# Nanobody binding to Paramecium programmed cell death protein 5

The target was programmed cell death protein 5 from Paramecium, or possibly one domain of it. The site comprised two helices and the loop connecting them.

Target sequence: MDQLDQKQLEQLKQQQAQKEQMEEIKKSILTQILTPEAKQRLANIKLVKPEKAELIEVQLCQWAKQGKITNQLSEDELIKLLEAAEGQKKQETKVTFQRRKLSSDDDDDI

Starting nanobody: QVKLEESGGGLVQAGRSLRLSCAASEHIFRSFLMGWFRQAPGKERESVAVILWTGRTLSYADSVKGRFTISRDNAKKTLYLQMNSLKPEDTAVYYCAAPTFGPSGGDSWGQGTQVTVSS

A model of the two together, with the target as the first chain:
């Protein structure tokens, strides 16, 4: 059996274990930094808008890892964060879309 | 106009107190959260204290709990850090910042104010 095939299988197994560990760490962090009501609100949003919920989860975990959040966010505070993120996301999406449009469609949109 | 400006740093003896101030533009002061951060020589920058736009504190570093208090004055658009019982390990450049969303961070930072605590 080729030694490279054995190394590739071990690397894939290691990558899968790391991915599972990262998900468990994420779940643990969110439980620590969100009240039960906020956690339920985020779970409900994830059912309807999973991409939006994932972006917020990633940001919350990053802030928690950086030590910026050690007290729990309430449901109302999470709602405000979601509103703030939507405003910034729309702004960033518009700028990115305009920049890509200008770069790819310089002949058309300008 | 300067977006964030820290002041109030200096040289103090251990056990004494200092209050840092951060004047912010209206746009930055309306951020979801703001905070104080510090960087000691040869160390990575660390979070010291973070406060929500409502004035509710989200965090203190373990090393400063019970000694430091973050607060904000909405009328003056000013963020404060009250630092009591200062220790030599509190020596650092202290920064005021308003972390933003996104992978770049896009944070607004002041230029920093030096705090030096002598034993």
């Amino acid at each position: 059996m080729d030694q490279l095939d054995q190394k590739q299988l071990e690397q894939l197994k290691q990558q899968q274990a790391q991915k599972e560990q990262m998900e468990e760490i994420k779940k643990s962090i969110l439980t620590q930094i969100l009240t039960p009501e906020a956690k339920q609100r985020l779970a409900n949003i994830k059912l309807v808008k999973p991409e939006k919920a994932e972006l917020i989860e990633v940001q919350l975990c990053q802030w928690a890892k950086q030590g910026k959040i050690t007290n729990q966010l309430s449901e109302d505070e999470l709602i405000k964060l979601l509103e703030a993120a939507e405003g910034q996301k729309k702004q960033e999406t518009k700028v990115t879309f305009q920049r890509r449009k200008l770069s790819s469609d310089d002949d058309d949109d300008i | 106009q300067v977006k964030l400006e820290e002041s109030g740093g200096g040289l103090v003896q251990a056990g004494r107190s200092l209050r840092l101030s951060c004047a912010a533009s209206e746009h930055i002061f309306r951020s979801f959260l703001m905070g104080w951060f510090r960087q000691a020589p040869g160390k990575e920058r660390e979070s010291v204290a973070v406060i929500l736009w409502t004035g509710r504190t989200l965090s203190y570093a373990d090393s400063v709990k019970g000694r430091f208090t973050i607060s904000r004055d909405n009328a003056k658009k000013t963020l404060y850090l009250q630092m009591n019982s200062l220790k030599p390990e509190d020596t650092a450049v202290y920064y005021c910042a308003a972390p933003t969303f996104g992978p770049s961070g896009g944070d607004s930072w002041g230029q920093g104010t030096q705090v030096t605590v002598s034993s």

All complexes here were computer models, and all binding outcomes were predicted from them rather than measured. Residues are numbered sequentially along each chain, without an antibody numbering scheme. Each variant was made from, and compared with, the best design so far, called the reference.

## The helical face around target W63 and its rim

F32Y, in CDR1, was predicted to impair binding severely. Binder F32 had rested against target W63, K80 and L81, and the variant could not be placed reliably. Tyrosine adds only a hydroxyl, so this largely nonpolar patch probably lacked room or a hydrogen-bond partner for it.

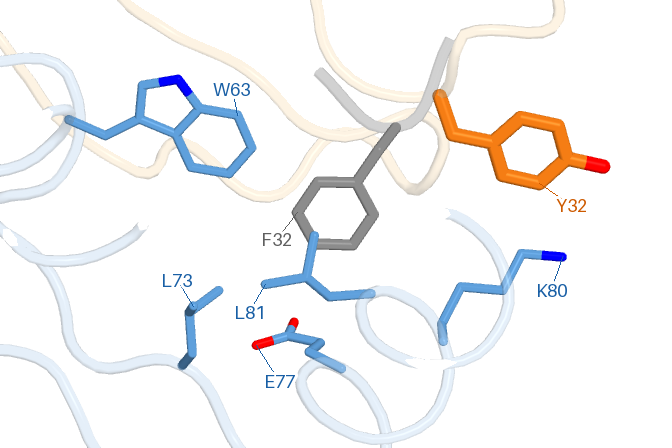
F32Y overlaid on the reference pose, with the old side chain gray, the new one orange, and target residues including W63, K80 and L81 blue. In every panel, a dashed line is a polar contact in that particular model; the text counts only contacts that most of the models share.

The CDR3 pair F101A/D107S was also predicted to impair binding greatly. Binder F101 had covered target Q59, W63, L81 and A85, whereas D107 only grazed target K68. Loss of the ring seemed the likelier cause, although the mutations were not separated and the new pose was uncertain.

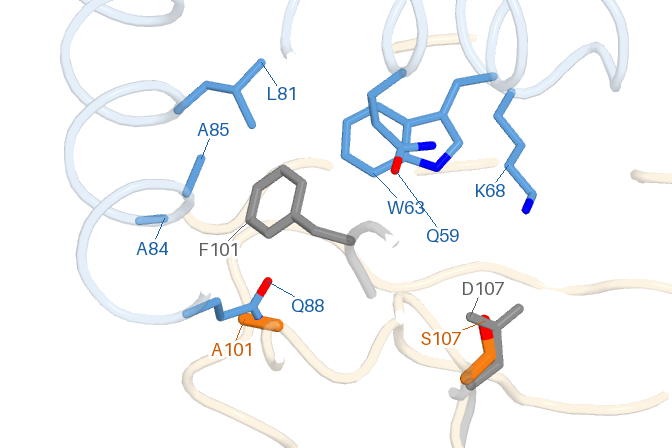
F101A/D107S on the reference pose, near target Q59, W63, K68 and L81.

For F32L/L52M, the prediction was much impaired binding. F32 had lain against target W63, K80 and L81, and CDR2 residue L52 against target L73 and E77. Both replacements were hydrophobic, yet no dependable pose emerged, suggesting that shape mattered at one or both positions.

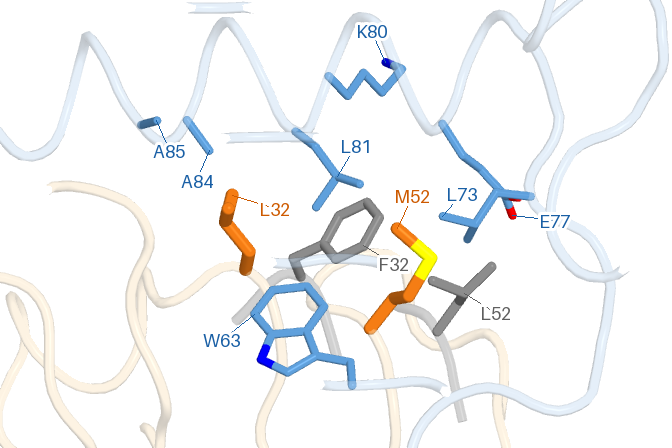
F32L/L52M with target W63, L73, E77, K80 and L81.

F101H on its own was predicted to impair binding sharply, and the nanobody's placement became unclear. Histidine retains a ring but is smaller and more polar than phenylalanine, which plausibly made it a poor cover for target W63, L81 and A85.

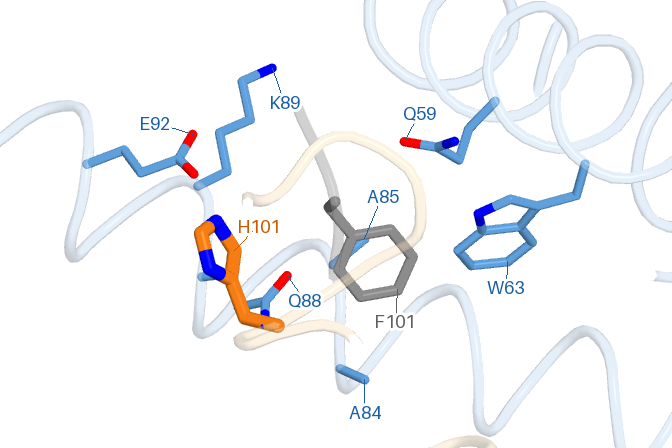
F101H on the reference pose, beside target W63, A85 and Q88.

P99N/D107E, in CDR3, was predicted to impair binding, though less drastically. Both original residues had met target K68, D107 only lightly. Replacing proline may have loosened CDR3, but without a trustworthy pose neither mutation could be singled out.

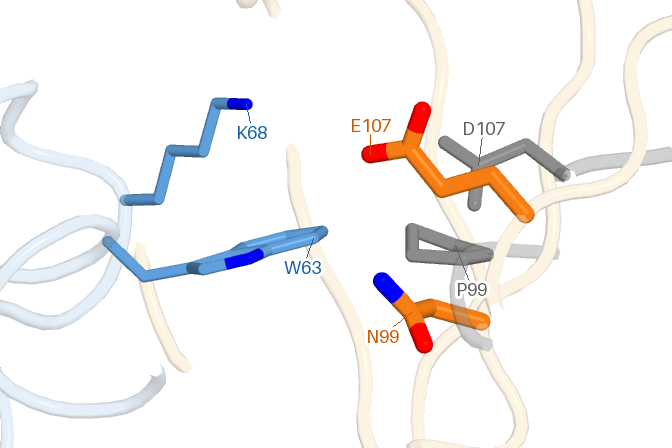
P99N/D107E with target W63 and K68.

S59P/D107S was predicted to impair binding heavily. Binder S59, in CDR2, had hydrogen-bonded to the backbone of target G67 and K68, while D107 was peripheral. Proline removes the hydroxyl and constrains the main chain, either of which might explain why no clear pose was found.

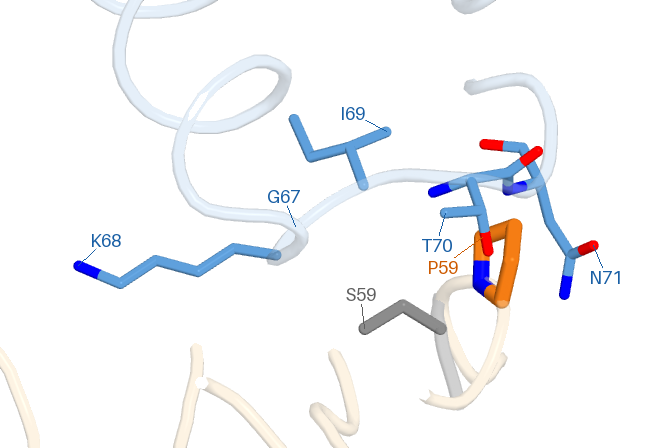
S59P on the reference pose, along target G67 to N71.

F101Y was predicted to improve binding and became the reference. The new ring kept contact with target W63 and L81 and leaned against Q88, giving up contacts with Q59 and A85 and a backbone hydrogen bond to Q88. Binder P99 traded target K68 for W63, and binder G102 lost its bond to target Q59. Tyrosine presumably preserved the nonpolar cover, but these contacts did not explain the gain.

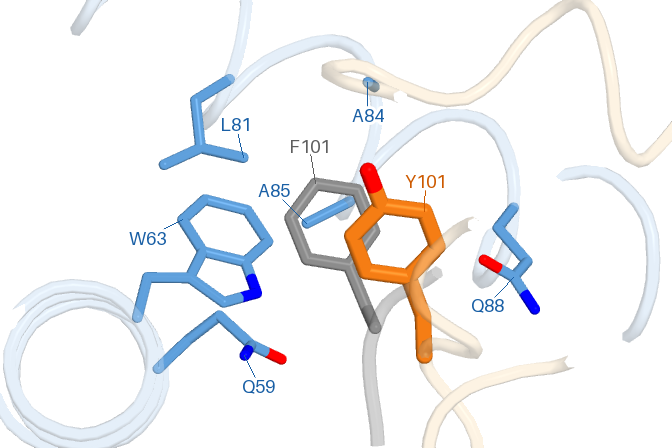
F101Y among target Q59, W63, L81, A85 and Q88.

## CDR2 and the target's connecting loop

On the Y101 reference, T57V/P99R was predicted to impair binding strongly and yielded no reliable pose. Binder T57 had bonded to target N71 through its backbone, which valine could also do in principle. P99 had touched target W63, and a long, positive arginine there may have been crowded or repelled by nearby target K68.

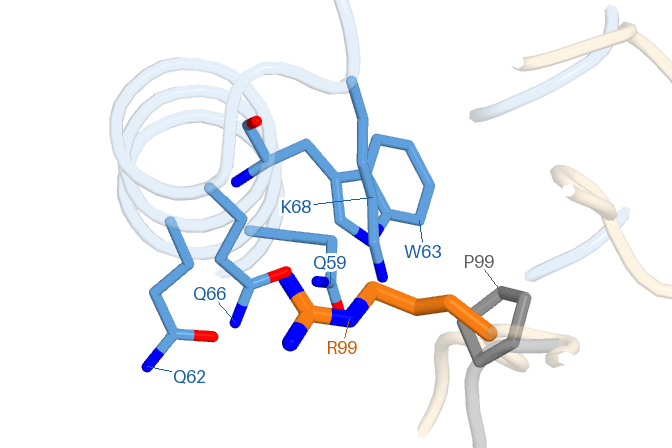
P99R on the reference pose, near target W63, Q66 and K68.

Binding was predicted to be greatly impaired by T57S/L58E. Binder L58 had nestled against target I69, N71 and L73, while its main chain hydrogen-bonded with target T70 and N71. The new arrangement was uncertain, but burying a charge beside nonpolar residues seemed more costly than trimming T57.

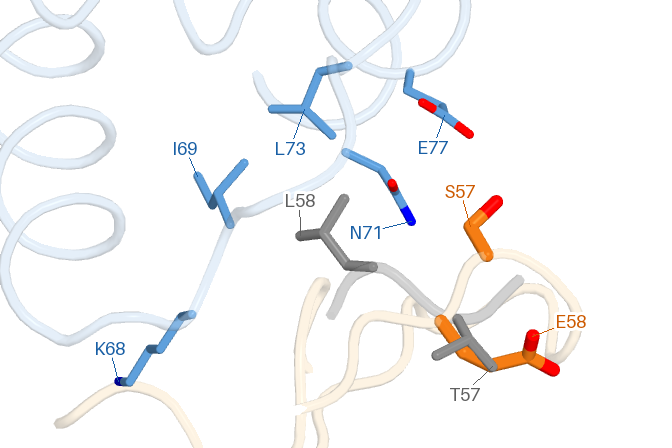
T57S/L58E on the reference pose, beside target I69, N71 and L73.

V50Y/L52F enlarged two CDR2 side chains and was predicted to impair binding severely. V50 had contacted target K68, and L52 target L73 and E77. No convincing pose remained, perhaps because the added bulk held CDR2 too far from the target loop for their backbones to pair.

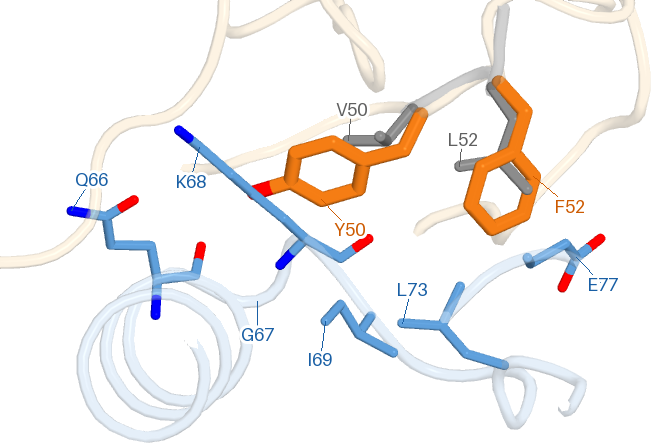
V50Y/L52F on the reference pose, with target K68, L73 and E77.

The single mutation L58Y was likewise predicted to impair binding by a wide margin. The complex could not be modeled with confidence. The space beside target I69 and L73 apparently suited a branched aliphatic side chain better than a long, flat ring with a polar tip.

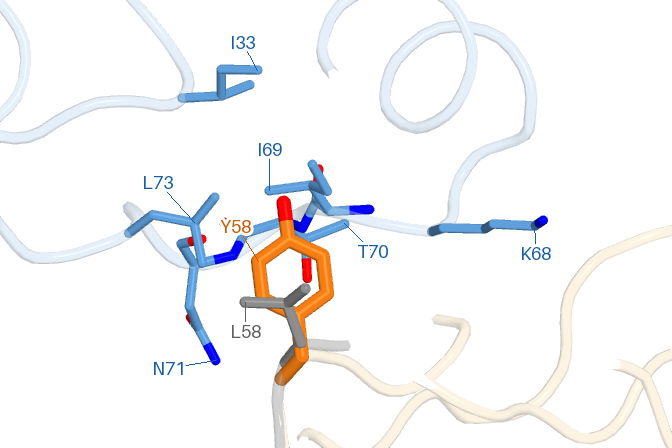
L58Y on the reference pose, near target I69, N71 and L73.

With W53D/S59K, predicted binding was badly impaired and the pose unresolved. Binder W53 had lain across target E77 and K80, and S59 had bonded to the backbone of target K68. Besides removing the large ring and the hydroxyl, the mutations may have brought like charges together: aspartate near target E77 and lysine near target K68.

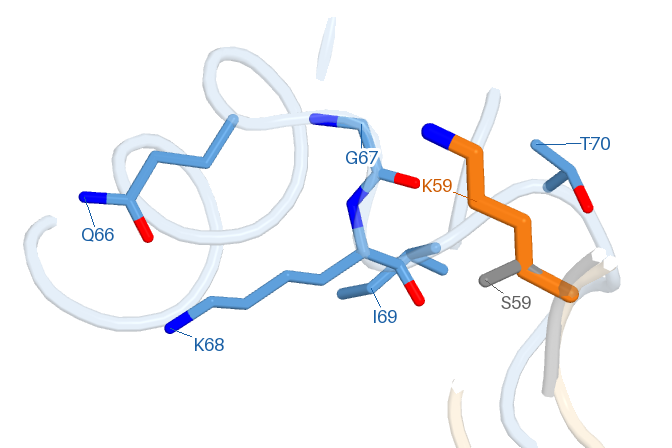
S59K on the reference pose, along target Q66 to T70.

## The CDR3 tip and the CDR2 flank

G102L, in CDR3, was predicted to impair binding greatly. Glycine had made no lasting target contact in the reference, and leucine reached target K89. That added contact did not explain the loss; one possibility was that the loop, in this sequence context, relied on glycine's backbone freedom.

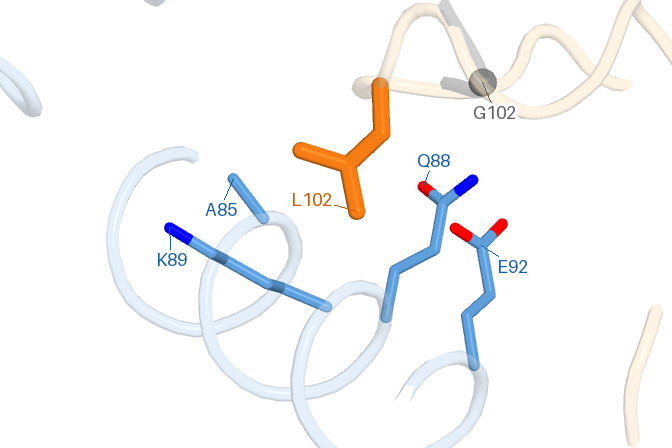
G102L with target A85, Q88, K89 and E92.

L58P/Y101R was predicted to impair binding drastically, leaving no credible pose. Proline lacks an amide hydrogen and could have broken the backbone pairing of binder L58 with target T70 and N71. Arginine introduced a charge where Y101 had covered target W63 and L81. Either change might have sufficed.

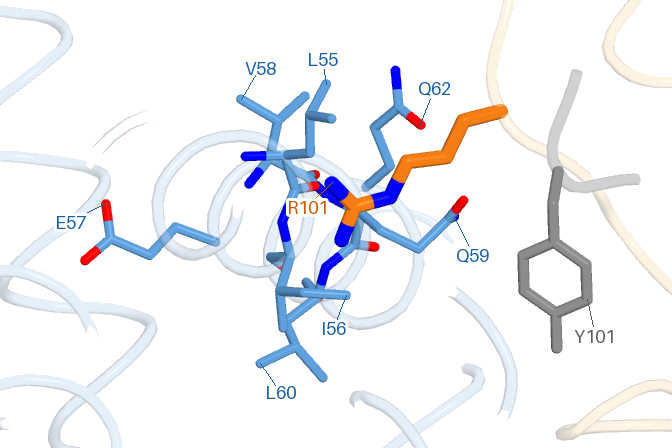
Y101R on the reference pose, with target L55, V58, Q59 and Q62.

A large impairment of binding was predicted for V50Q/S59Y. Both CDR2 positions had sat against target K68, with S59 also bonding to its backbone. The variant's placement was doubtful, but this close approach to the loop probably left little room for larger residues.

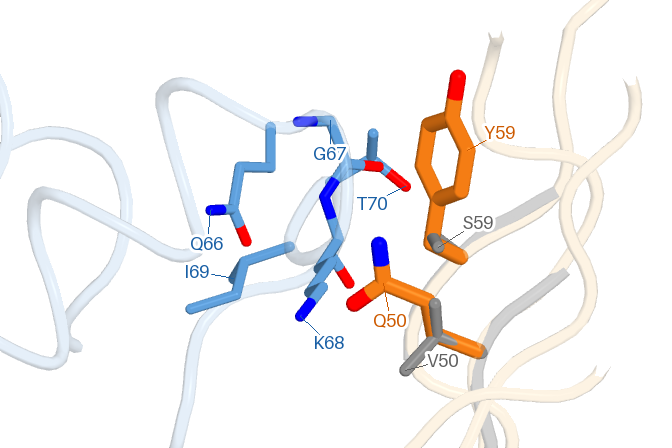
V50Q/S59Y on the reference pose, along target Q66 to T70.

T100S/G102L was predicted to improve binding, and both mutations were carried forward. Binder T100 had only brushed target Q59, whereas S100 bonded to it through the backbone and also hydrogen-bonded to target Q88. L102 formed a backbone bond to target Q59 and lay along Q88 and K89. Binder P99 regained target K68 and binder P103 reached target L55, although the salt bridge from binder D107 to K68 was lost. Since G102L alone had fared so poorly on the same reference, T100S made the difference, perhaps by letting the loop settle with leucine in place.

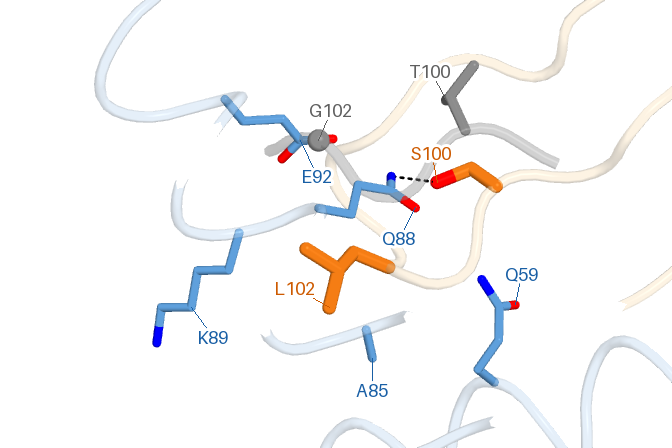
T100S/G102L near target Q59, Q88 and K89, with the old binder overlaid on the new pose.

Against this reference, V50P/P103G was predicted to impair binding severely and gave no well-defined pose. Binder V50 had touched target K68, and P103 target L55 and V58. Proline could have distorted the strand at position 50, while glycine at 103 would remove both a nonpolar contact and a restraint on CDR3.

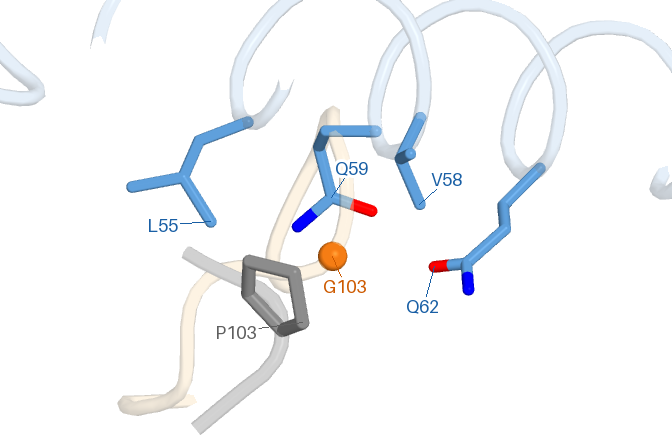
P103G on the reference pose, beside target L55, V58, Q59 and Q62.

S100V/Y101V was predicted to impair binding strongly. The pose shifted: V100 lost serine's hydrogen bonds and merely skimmed target Q59, W63 and Q88, while V101 met target W63 and L81 without tyrosine's contacts to A84, A85 and Q88. Binder L102 lost its hold on target Q59 and Q88, and P103 left target L55. The pattern suggested that S100 had helped position the whole tip, though its mutation was not tested alone.

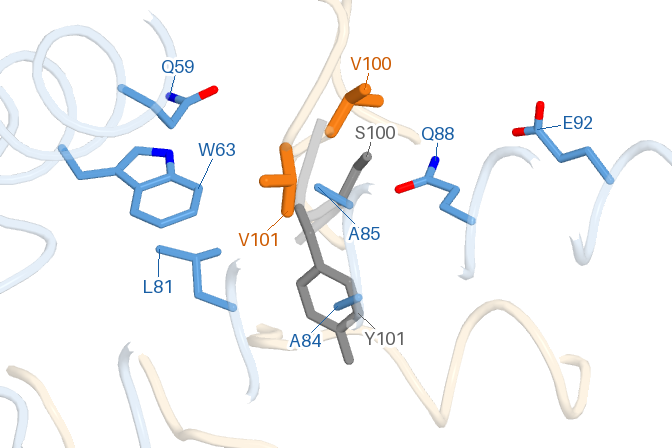
S100V/Y101V with target Q59, W63, L81 and Q88.

Y101V/G106E was predicted to improve binding and became the reference. V101 kept tyrosine's contacts with target L81, A84, A85 and Q88, including the backbone bond to Q88, and added W63. Binder S59 gained target I69 and L102 gained target A85, while F32 lost target L73. Position 106, also in CDR3, made no persistent contact before or after, so any contribution from it was unexplained. Valine apparently fitted at 101 with S100 retained, but the gain could not be assigned to either mutation alone.

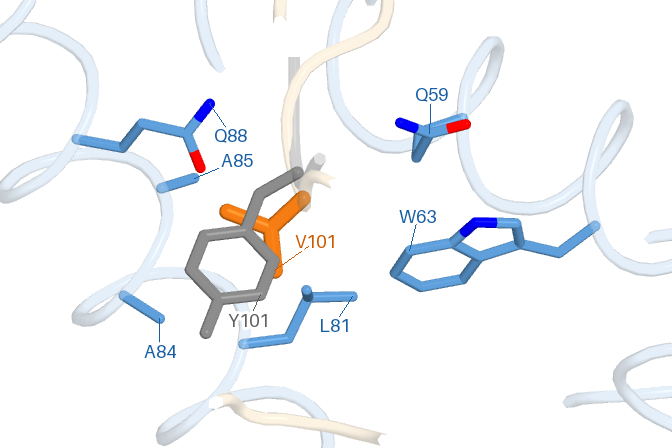
Y101V among target W63, L81, A84, A85 and Q88.

## The whole interface

The best design carried T100S/F101V/G102L/G106E relative to the start, all in CDR3. Together these mutations were predicted to improve binding greatly, and the interface was modeled with confidence.

Final nanobody: QVKLEESGGGLVQAGRSLRLSCAASEHIFRSFLMGWFRQAPGKERESVAVILWTGRTLSYADSVKGRFTISRDNAKKTLYLQMNSLKPEDTAVYYCAAPSVLPSGEDSWGQGTQVTVSS

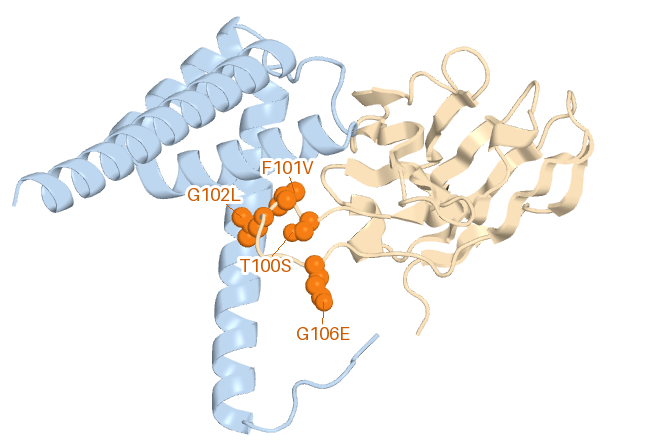
The final complex, with the target pale blue, the binder pale orange and side chains that differ from the start as orange spheres.

Along the target loop, the predictions favored leaving CDR2 intact: compact V50 and S59 beside target K68, leucines at 52 and 58 against target L73, and a backbone free to pair with target T70 and N71. Binder W53 lay over target E77 and K80, and R56, which was never varied, formed a salt bridge with E77.

On the helices, they favored phenylalanine at binder position 32 and a largely hydrophobic residue at 101 over target W63 and L81, either phenylalanine, tyrosine or, in the final context, valine. Around it they favored a small hydrogen-bonding serine at 100 between target Q59 and Q88, leucine at 102 only alongside that serine, and the original prolines at 99 and 103.

The changes to avoid, by these predictions, were tyrosine at binder position 32 or 58 and histidine at 101. Paired mutations also argued, less specifically, against alanine or arginine at 101 and against added bulk, charge or proline on the contact face of CDR2.